The target is a HAD family phosphatase from Bacteroidota.

Target sequence: MNKPNRAVIFDMDGTIVDNMDVHIDTWLIYLEQHKIDLTREAFLKLNHGNLTEIISRVFQLDKSDPRVMELGQAKEQFYRDTYRGNIVEIPGLTNTLRHLKAQNISCGLATMGDTPNIDLVVDALEIRSFFDSIIGGHQVSKGKPDPQIFLSVLRDLDRIPDDCLVVEDSVSGVKAALNAGIKVVGITTSHSREELLDHGCIETISDYSVFDINRYF

Starting minibinder: SDEEEAFRRVVRYFRRMMKEGSNLPTAIMIIQFLIDKVDDPDRRAKLRELEAEFREAEREQRRRRR

Predicted complex (target, then binder):
Amino acid sequence: MNKPNRAVIFDMDGTIVDNMDVHIDTWLIYLEQHKIDLTREAFLKLNHGNLTEIISRVFQLDKSDPRVMELGQAKEQFYRDTYRGNIVEIPGLTNTLRHLKAQNISCGLATMGDTPNIDLVVDALEIRSFFDSIIGGHQVSKGKPDPQIFLSVLRDLDRIPDDCLVVEDSVSGVKAALNAGIKVVGITTSHSREELLDHGCIETISDYSVFDINRYF
Amino acid sequence: SDEEEAFRRVVRYFRRMMKEGSNLPTAIMIIQFLIDKVDDPDRRAKLRELEAEFREAEREQRRRRR
Repeated sequence: MNKPNRAVIFDMDGTIVDNMDVHIDTWLIYLEQHKIDLTREAFLKLNHGNLTEIISRVFQLDKSDPRVMELGQAKEQFYRDTYRGNIVEIPGLTNTLRHLKAQNISCGLATMGDTPNIDLVVDALEIRSFFDSIIGGHQVSKGKPDPQIFLSVLRDLDRIPDDCLVVEDSVSGVKAALNAGIKVVGITTSHSREELLDHGCIETISDYSVFDINRYF
Repeated sequence: SDEEEAFRRVVRYFRRMMKEGSNLPTAIMIIQFLIDKVDDPDRRAKLRELEAEFREAEREQRRRRR
């Protein structure tokens, strides 16, 4: 028996919380604490890849140097300690999750964040129970725009791409979802509506107060 | 010292954020965390001074946007 089993897959940073400025400014202050001279613009050009690659590049250390992992863990701890106590959902998120659950629509979370960063957000918002799949960056070998993270969520949820929707704020996340064959609603926390539509989103929202799942299937 | 220089660089970073008027709420979050972490009373006092300046700037920015 074929029954439509709809699912919505959310990114975390910039998508359920509007926290990208916290990430960037904690990076820049962390670099100042280590006496590394980088402008915001110069850092943003280096801020790609995984944490190990960024630390190696910025601190000019070999990736195998044990200090790379120690520095990365300390930077992410600085971010988490700064953001703790200040975590607020993007408006309407929890109500949207409740509405989806009431309609028997499964929810997944697909984030390049690792377990401590995921726990920080989903525990603070008390939303963990809404997600039938949570895949973090430590569980994939290739990050966005590679579709691996979204394909992993599809596997966990036992869904086909045509029955799913991704919500994303970033160009790399939009590309990852499209590369997985999943349609995307963009959220305008990091990019304009025009930019997100140009990259292939089917629609954009500014927050979840206007999210209506029936409009996207 | 290395610690004194690192602290001066962080203060300069906050001064730059203030001058540009960008990310004021984020700066306040970070300053509040650093106040709780720093043991040196002179450095803590400096951070409390910065926090007050950022909060005033944020209030002023909100008034202009209304």

Nothing was tested at the bench: all structures and effects on binding are model predictions.

The first candidate carried Arg9→Ser, in the binder's first helix. Arg9 formed salt bridges with target Glu32 and Asp37, hydrogen-bonded to the backbone of Glu32 and Ile36, and lay against Glu32 and Lys35. For predicted binding, the mutation was very harmful. Serine kept only a contact with Glu32, probably lacking the reach and chemistry to tie these sites together. The starting design remained the reference, the best so far.

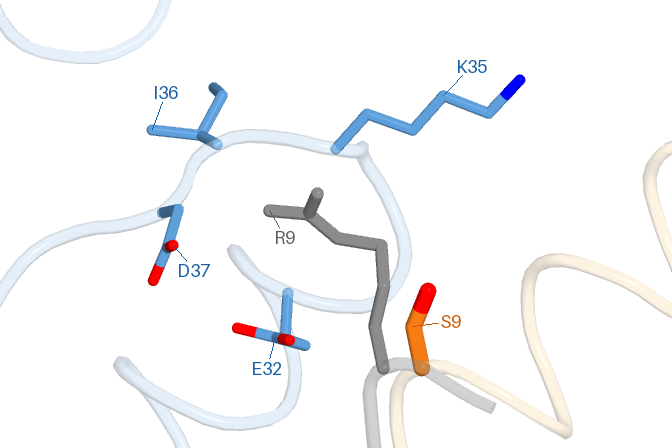
Arg9→Ser near target Glu32, Lys35, Ile36 and Asp37, with the old side chain gray, the new one orange and target residues blue. Throughout, dashed lines are the polar contacts of just the one model drawn; a bond that most other predictions lack is treated as absent in the text.

Ile30→Leu altered the second helix, where isoleucine nestled among target Asp25, Thr26, Ile29, Phe78 and Thr82. Predicted affinity fell below that of the reference. Leucine touched the same residues, so its contacts do not explain the loss, though isoleucine's branching may fit the site more closely.

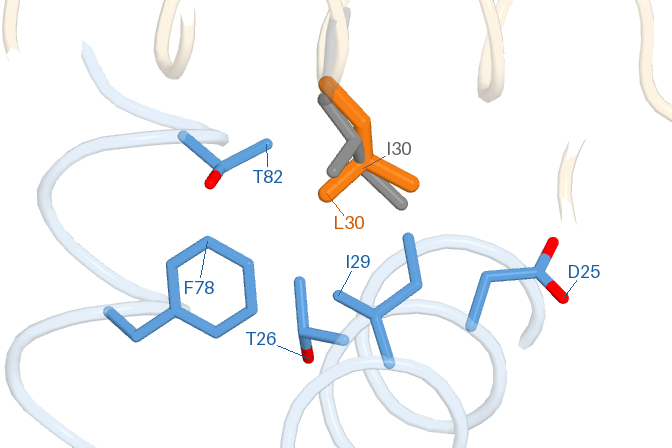
Ile30→Leu among target Asp25, Thr26, Ile29, Phe78 and Thr82.

Asn23→Leu changed the loop between the binder's helices, where asparagine touched target Asp21 and hydrogen-bonded to Asp25. Introducing it lowered modelled binding. Leucine still reached Asp21 but could not make the hydrogen bond, which suggests that this acidic spot prefers a polar partner.

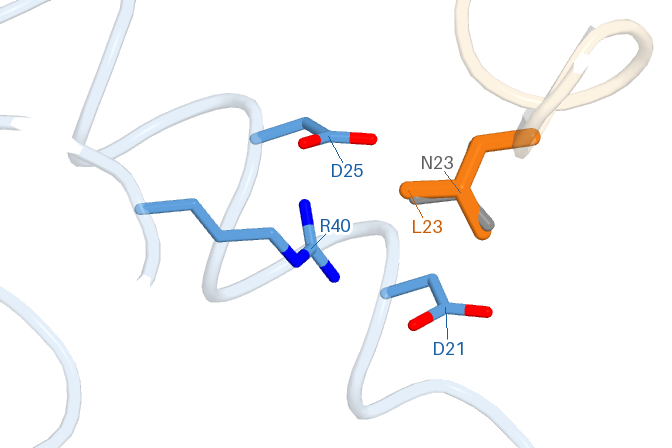
Asn23→Leu with target Asp21, Asp25 and Arg40.

Met29→Leu + Phe33→Leu + Leu34→Pro reworked the second helix. Met29 rested on target Asn86 and Phe33 on Phe78 and Asp81, while Leu34 only grazed Gln33 and Phe78. The combination was predicted to be highly detrimental, and the binder could not be placed reliably. Proline may have disrupted the helix, but its effect cannot be separated from the others.

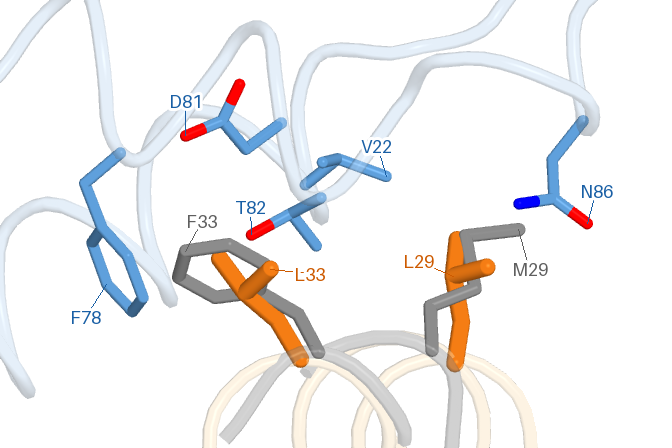
Met29→Leu and Phe33→Leu near target Phe78, Asp81, Thr82 and Asn86.

Ile30→Glu + Phe33→Thr + Leu34→Phe replaced the isoleucine lodged between target Ile29 and Phe78, along with the two nearby residues facing Phe78. The prediction was a much worse binder, with no trustworthy docked position. A negative charge in a partly hydrophobic site beside target Asp25 is a plausible cause, though all three mutations could have contributed.

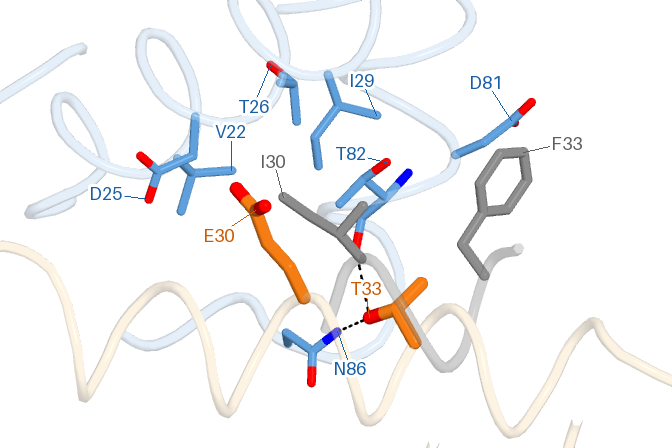
Ile30→Glu and Phe33→Thr near target Asp25, Ile29, Asp81 and Thr82.

Glu5→Asn changed a first-helix residue that leaned on target Lys35 and formed a salt bridge with it. Set against the reference, this candidate's computed binding was inferior. The shorter, neutral asparagine found no lasting partner, and binder Arg9 lost its links to target Ile36 and Asp37. Glu5 may therefore both attract the lysine and steady the neighboring contacts.

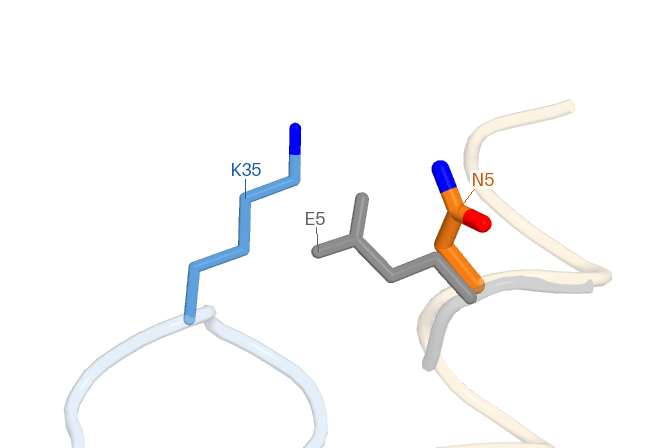
Glu5→Asn beside target Lys35.

Asn23→Asp + Ile30→Met + Leu34→Val combined mutations at the loop's hydrogen bond to target Asp25, the isoleucine against Ile29 and Phe78, and the leucine skimming Gln33 and Phe78. For modelled binding, the set was severely harmful, leaving the binder's placement uncertain. The new aspartate could have been repelled by target Asp21 and Asp25, but no single mutation can be blamed.

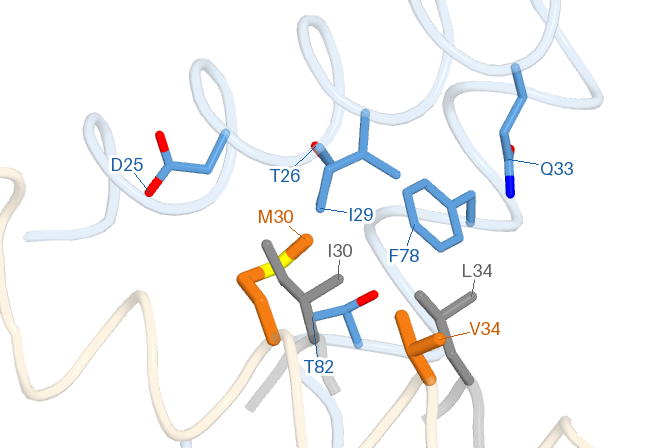
Ile30→Met and Leu34→Val near target Ile29, Gln33, Phe78 and Thr82.

Ala6→Ile enlarged a small first-helix side chain that touched target Gln33. Predicted affinity stood above that of the reference. Isoleucine kept the same partner and probably covered more of its surface. Binder Arg9 lost its hydrogen bond to the target's Ile36 backbone, so that bond appeared dispensable. This candidate became the reference.

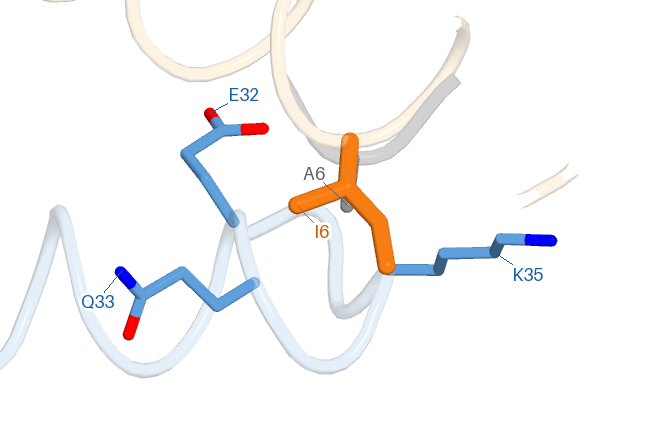
Ala6→Ile near target Glu32, Gln33 and Lys35.

Arg16→Gly + Thr26→Val + Phe33→Val involved both binder helices. In the reference, Arg16 formed a salt bridge with target Glu32, Thr26 sat against Val22 and Asp25, and Phe33 against Phe78 and Asp81. Introducing the three raised computed binding. Gly16 made no stable contact, but the valines kept their predecessors' partners, with Val26 adding target Asp21 and Val33 adding Thr82. Binder Lys37 also gained a salt bridge with target Asp81.

A closer fit along the second helix may have outweighed the lost Arg16 bridge, although the credit cannot be divided. All three mutations joined Ile6 in the new reference.

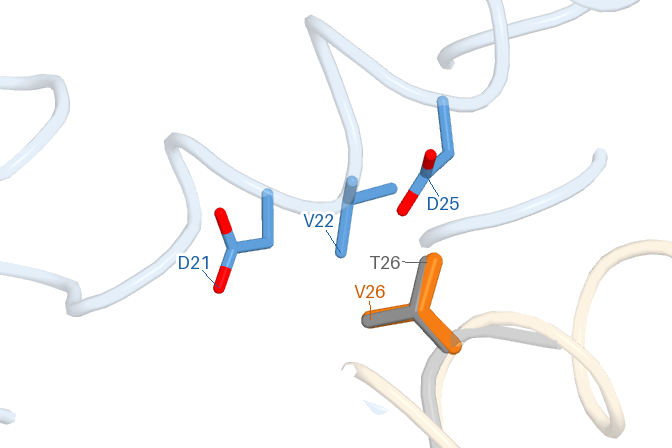
Thr26→Val beside target Asp21, Val22 and Asp25.

Arg15→Lys exchanged a first-helix residue that had no consistent contact with the target. It was predicted to be about neutral for binding. Lysine found no partner either and preserved the charge, so the interface probably felt little difference. The reference kept Arg15.

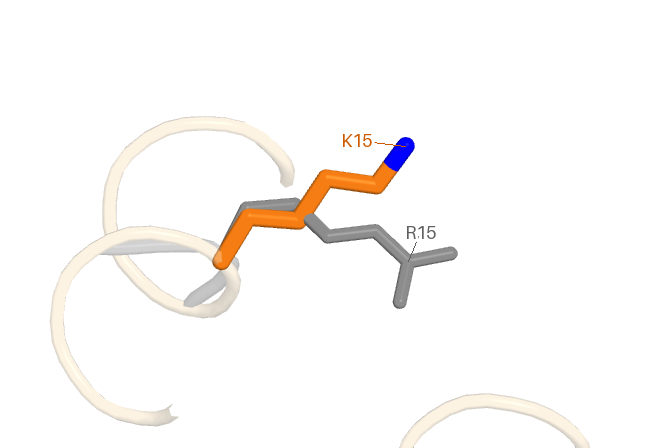
Arg15→Lys, with no target residue close enough to be drawn.

Arg9→Lys + Ile30→Met + Lys37→Gln changed the binder's salt bridges to target Glu32, Asp37 and Asp81, plus the isoleucine between Ile29 and Phe78. The model's verdict was a far worse binder. Lys9 still paired with Asp37 but lost the salt bridge and hydrogen bond to Glu32. Met30 no longer touched target Ile29, and Gln37 gave up Asp81. Binder Val10 and Tyr13 also lost contacts, with target Ile29 and Glu32 respectively. These conservative swaps may have loosened both helices' grip, though their shares are unknown.

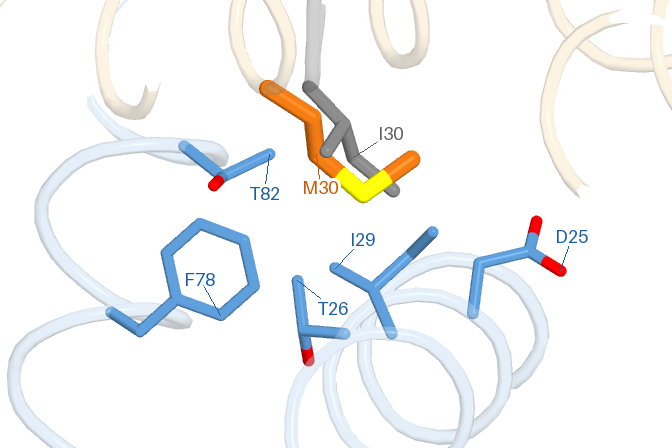
Ile30→Met among target Asp25, Thr26, Ile29, Phe78 and Thr82.

Arg9→Thr replaced just the arginine spanning target Glu32, Lys35 and Asp37. Compared with the reference, the candidate had inferior predicted binding. Threonine hydrogen-bonded to Glu32 but made neither salt bridge, and binder Met17 slipped off target Asp25. A short polar group apparently could not substitute for arginine's broad network.

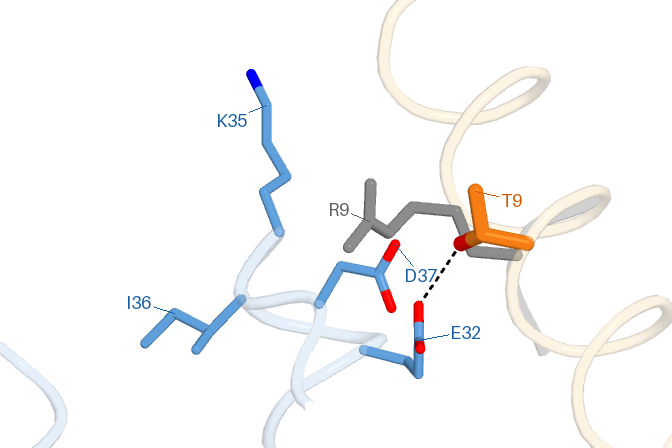
Arg9→Thr near target Glu32, Lys35, Ile36 and Asp37.

Glu5→Ala + Met29→Arg + Leu34→Ala replaced the binder residues touching target Lys35, Asn86 and Phe78, respectively. For computed binding, the trio was very damaging, and no dependable complex emerged. Losing Glu5's charge may have contributed, as the earlier asparagine suggested, but the effects of the other two mutations remained unresolved.

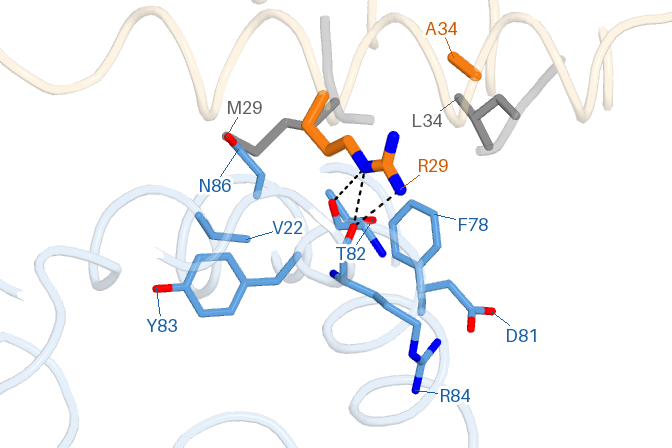
Met29→Arg and Leu34→Ala near target Phe78, Asp81, Thr82 and Asn86.

Arg9→Glu reversed the charge of the residue paired with target Glu32 and Asp37. Modelled affinity dropped below that of the reference. The glutamate sat close to the like-charged Glu32, and binder Glu5, Val10 and Tyr13 each lost a contact. Repulsion probably played a part, but neutral serine had cost more in the starting design, so charge alone does not explain this position.

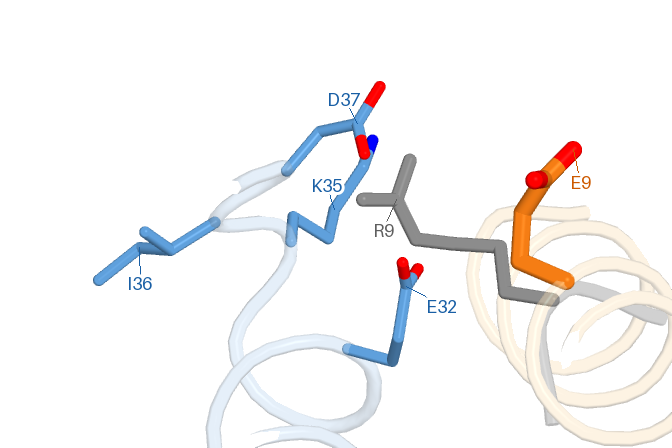
Arg9→Glu facing target Glu32, Lys35, Ile36 and Asp37.

Arg9→Pro put a ring in place of the long side chain linking target Glu32 and Asp37. Introducing it sharply lowered predicted binding. Proline merely touched Glu32, while binder Asp2 and Ile6 lost their hold on target Lys35. Besides erasing arginine's polar network, proline, which has no backbone NH, may have distorted the first helix.

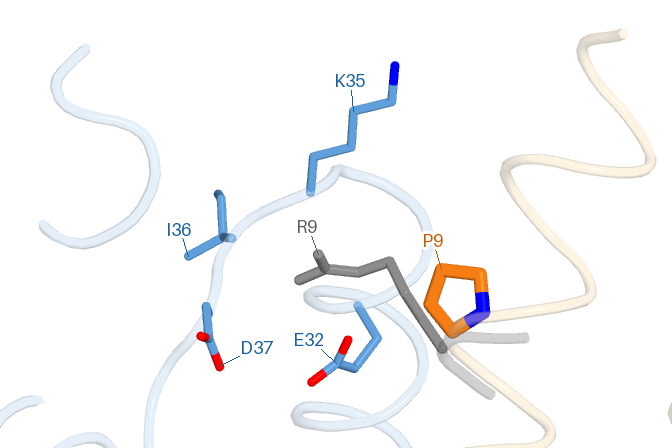
Arg9→Pro near target Glu32, Lys35, Ile36 and Asp37.

Asp2→Lys + Val26→Thr + Met29→Lys changed the binder's aspartate paired with target Lys35, its valine against Asp21, Val22 and Asp25, and its methionine on Asn86. Together they were predicted to be strongly detrimental. Lys2 only brushed Lys35, the restored threonine lost Asp21, and Lys29 still touched Asn86. Trading an attraction for like charges and thinning the contact around Val22 could both have hurt, but neither was tested alone.

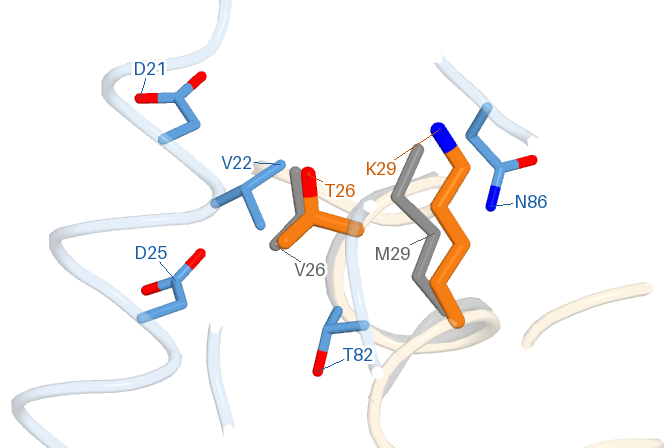
Val26→Thr and Met29→Lys near target Asp21, Val22, Asp25 and Asn86.

The best design overall carried Ala6→Ile + Arg16→Gly + Thr26→Val + Phe33→Val. It had a confidently modelled interface and was predicted to bind better than the starting design.

Final sequence: SDEEEIFRRVVRYFRGMMKEGSNLPVAIMIIQVLIDKVDDPDRRAKLRELEAEFREAEREQRRRRR

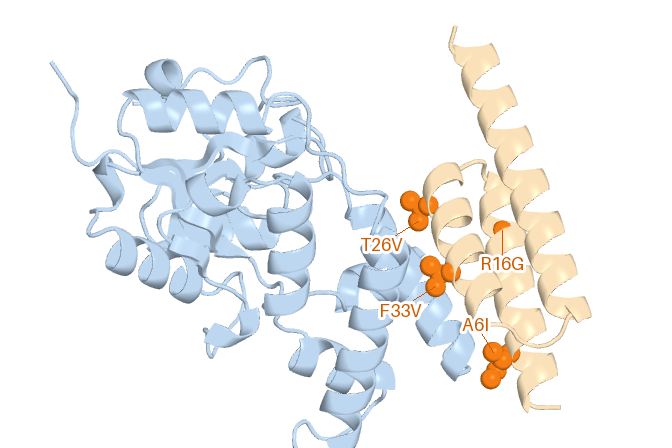
The final complex, with the target pale blue, the binder pale orange and side chains that differ from the start as orange spheres.

For this target, the predictions favored a hydrophobic center flanked by well-matched polar groups. In the center, binder position 30 preferred isoleucine, even over leucine, against target Ile29 and Phe78. Binder Val10, Tyr13 and Phe14 also covered Ile29, with Tyr13 hydrogen-bonding to Asp25, though none was varied. Isoleucine beat alanine at position 6, beside target Gln33. Valines at 26 and 33 were favored as a set with Gly16.

Among the polar contacts, the predictions favored arginine at binder position 9 to span target Glu32 and Asp37, glutamate at 5 for Lys35, and a hydrogen-bond donor such as asparagine at 23 for Asp25. The salt bridges from binder Asp2 to target Lys35 and binder Lys37 to target Asp81 also looked worth keeping, although they were changed only in combinations. The models argued against replacing Arg9, stripping Glu5 of its charge or making position 23 hydrophobic, and, less directly, against helix prolines and like charges facing each other across the interface.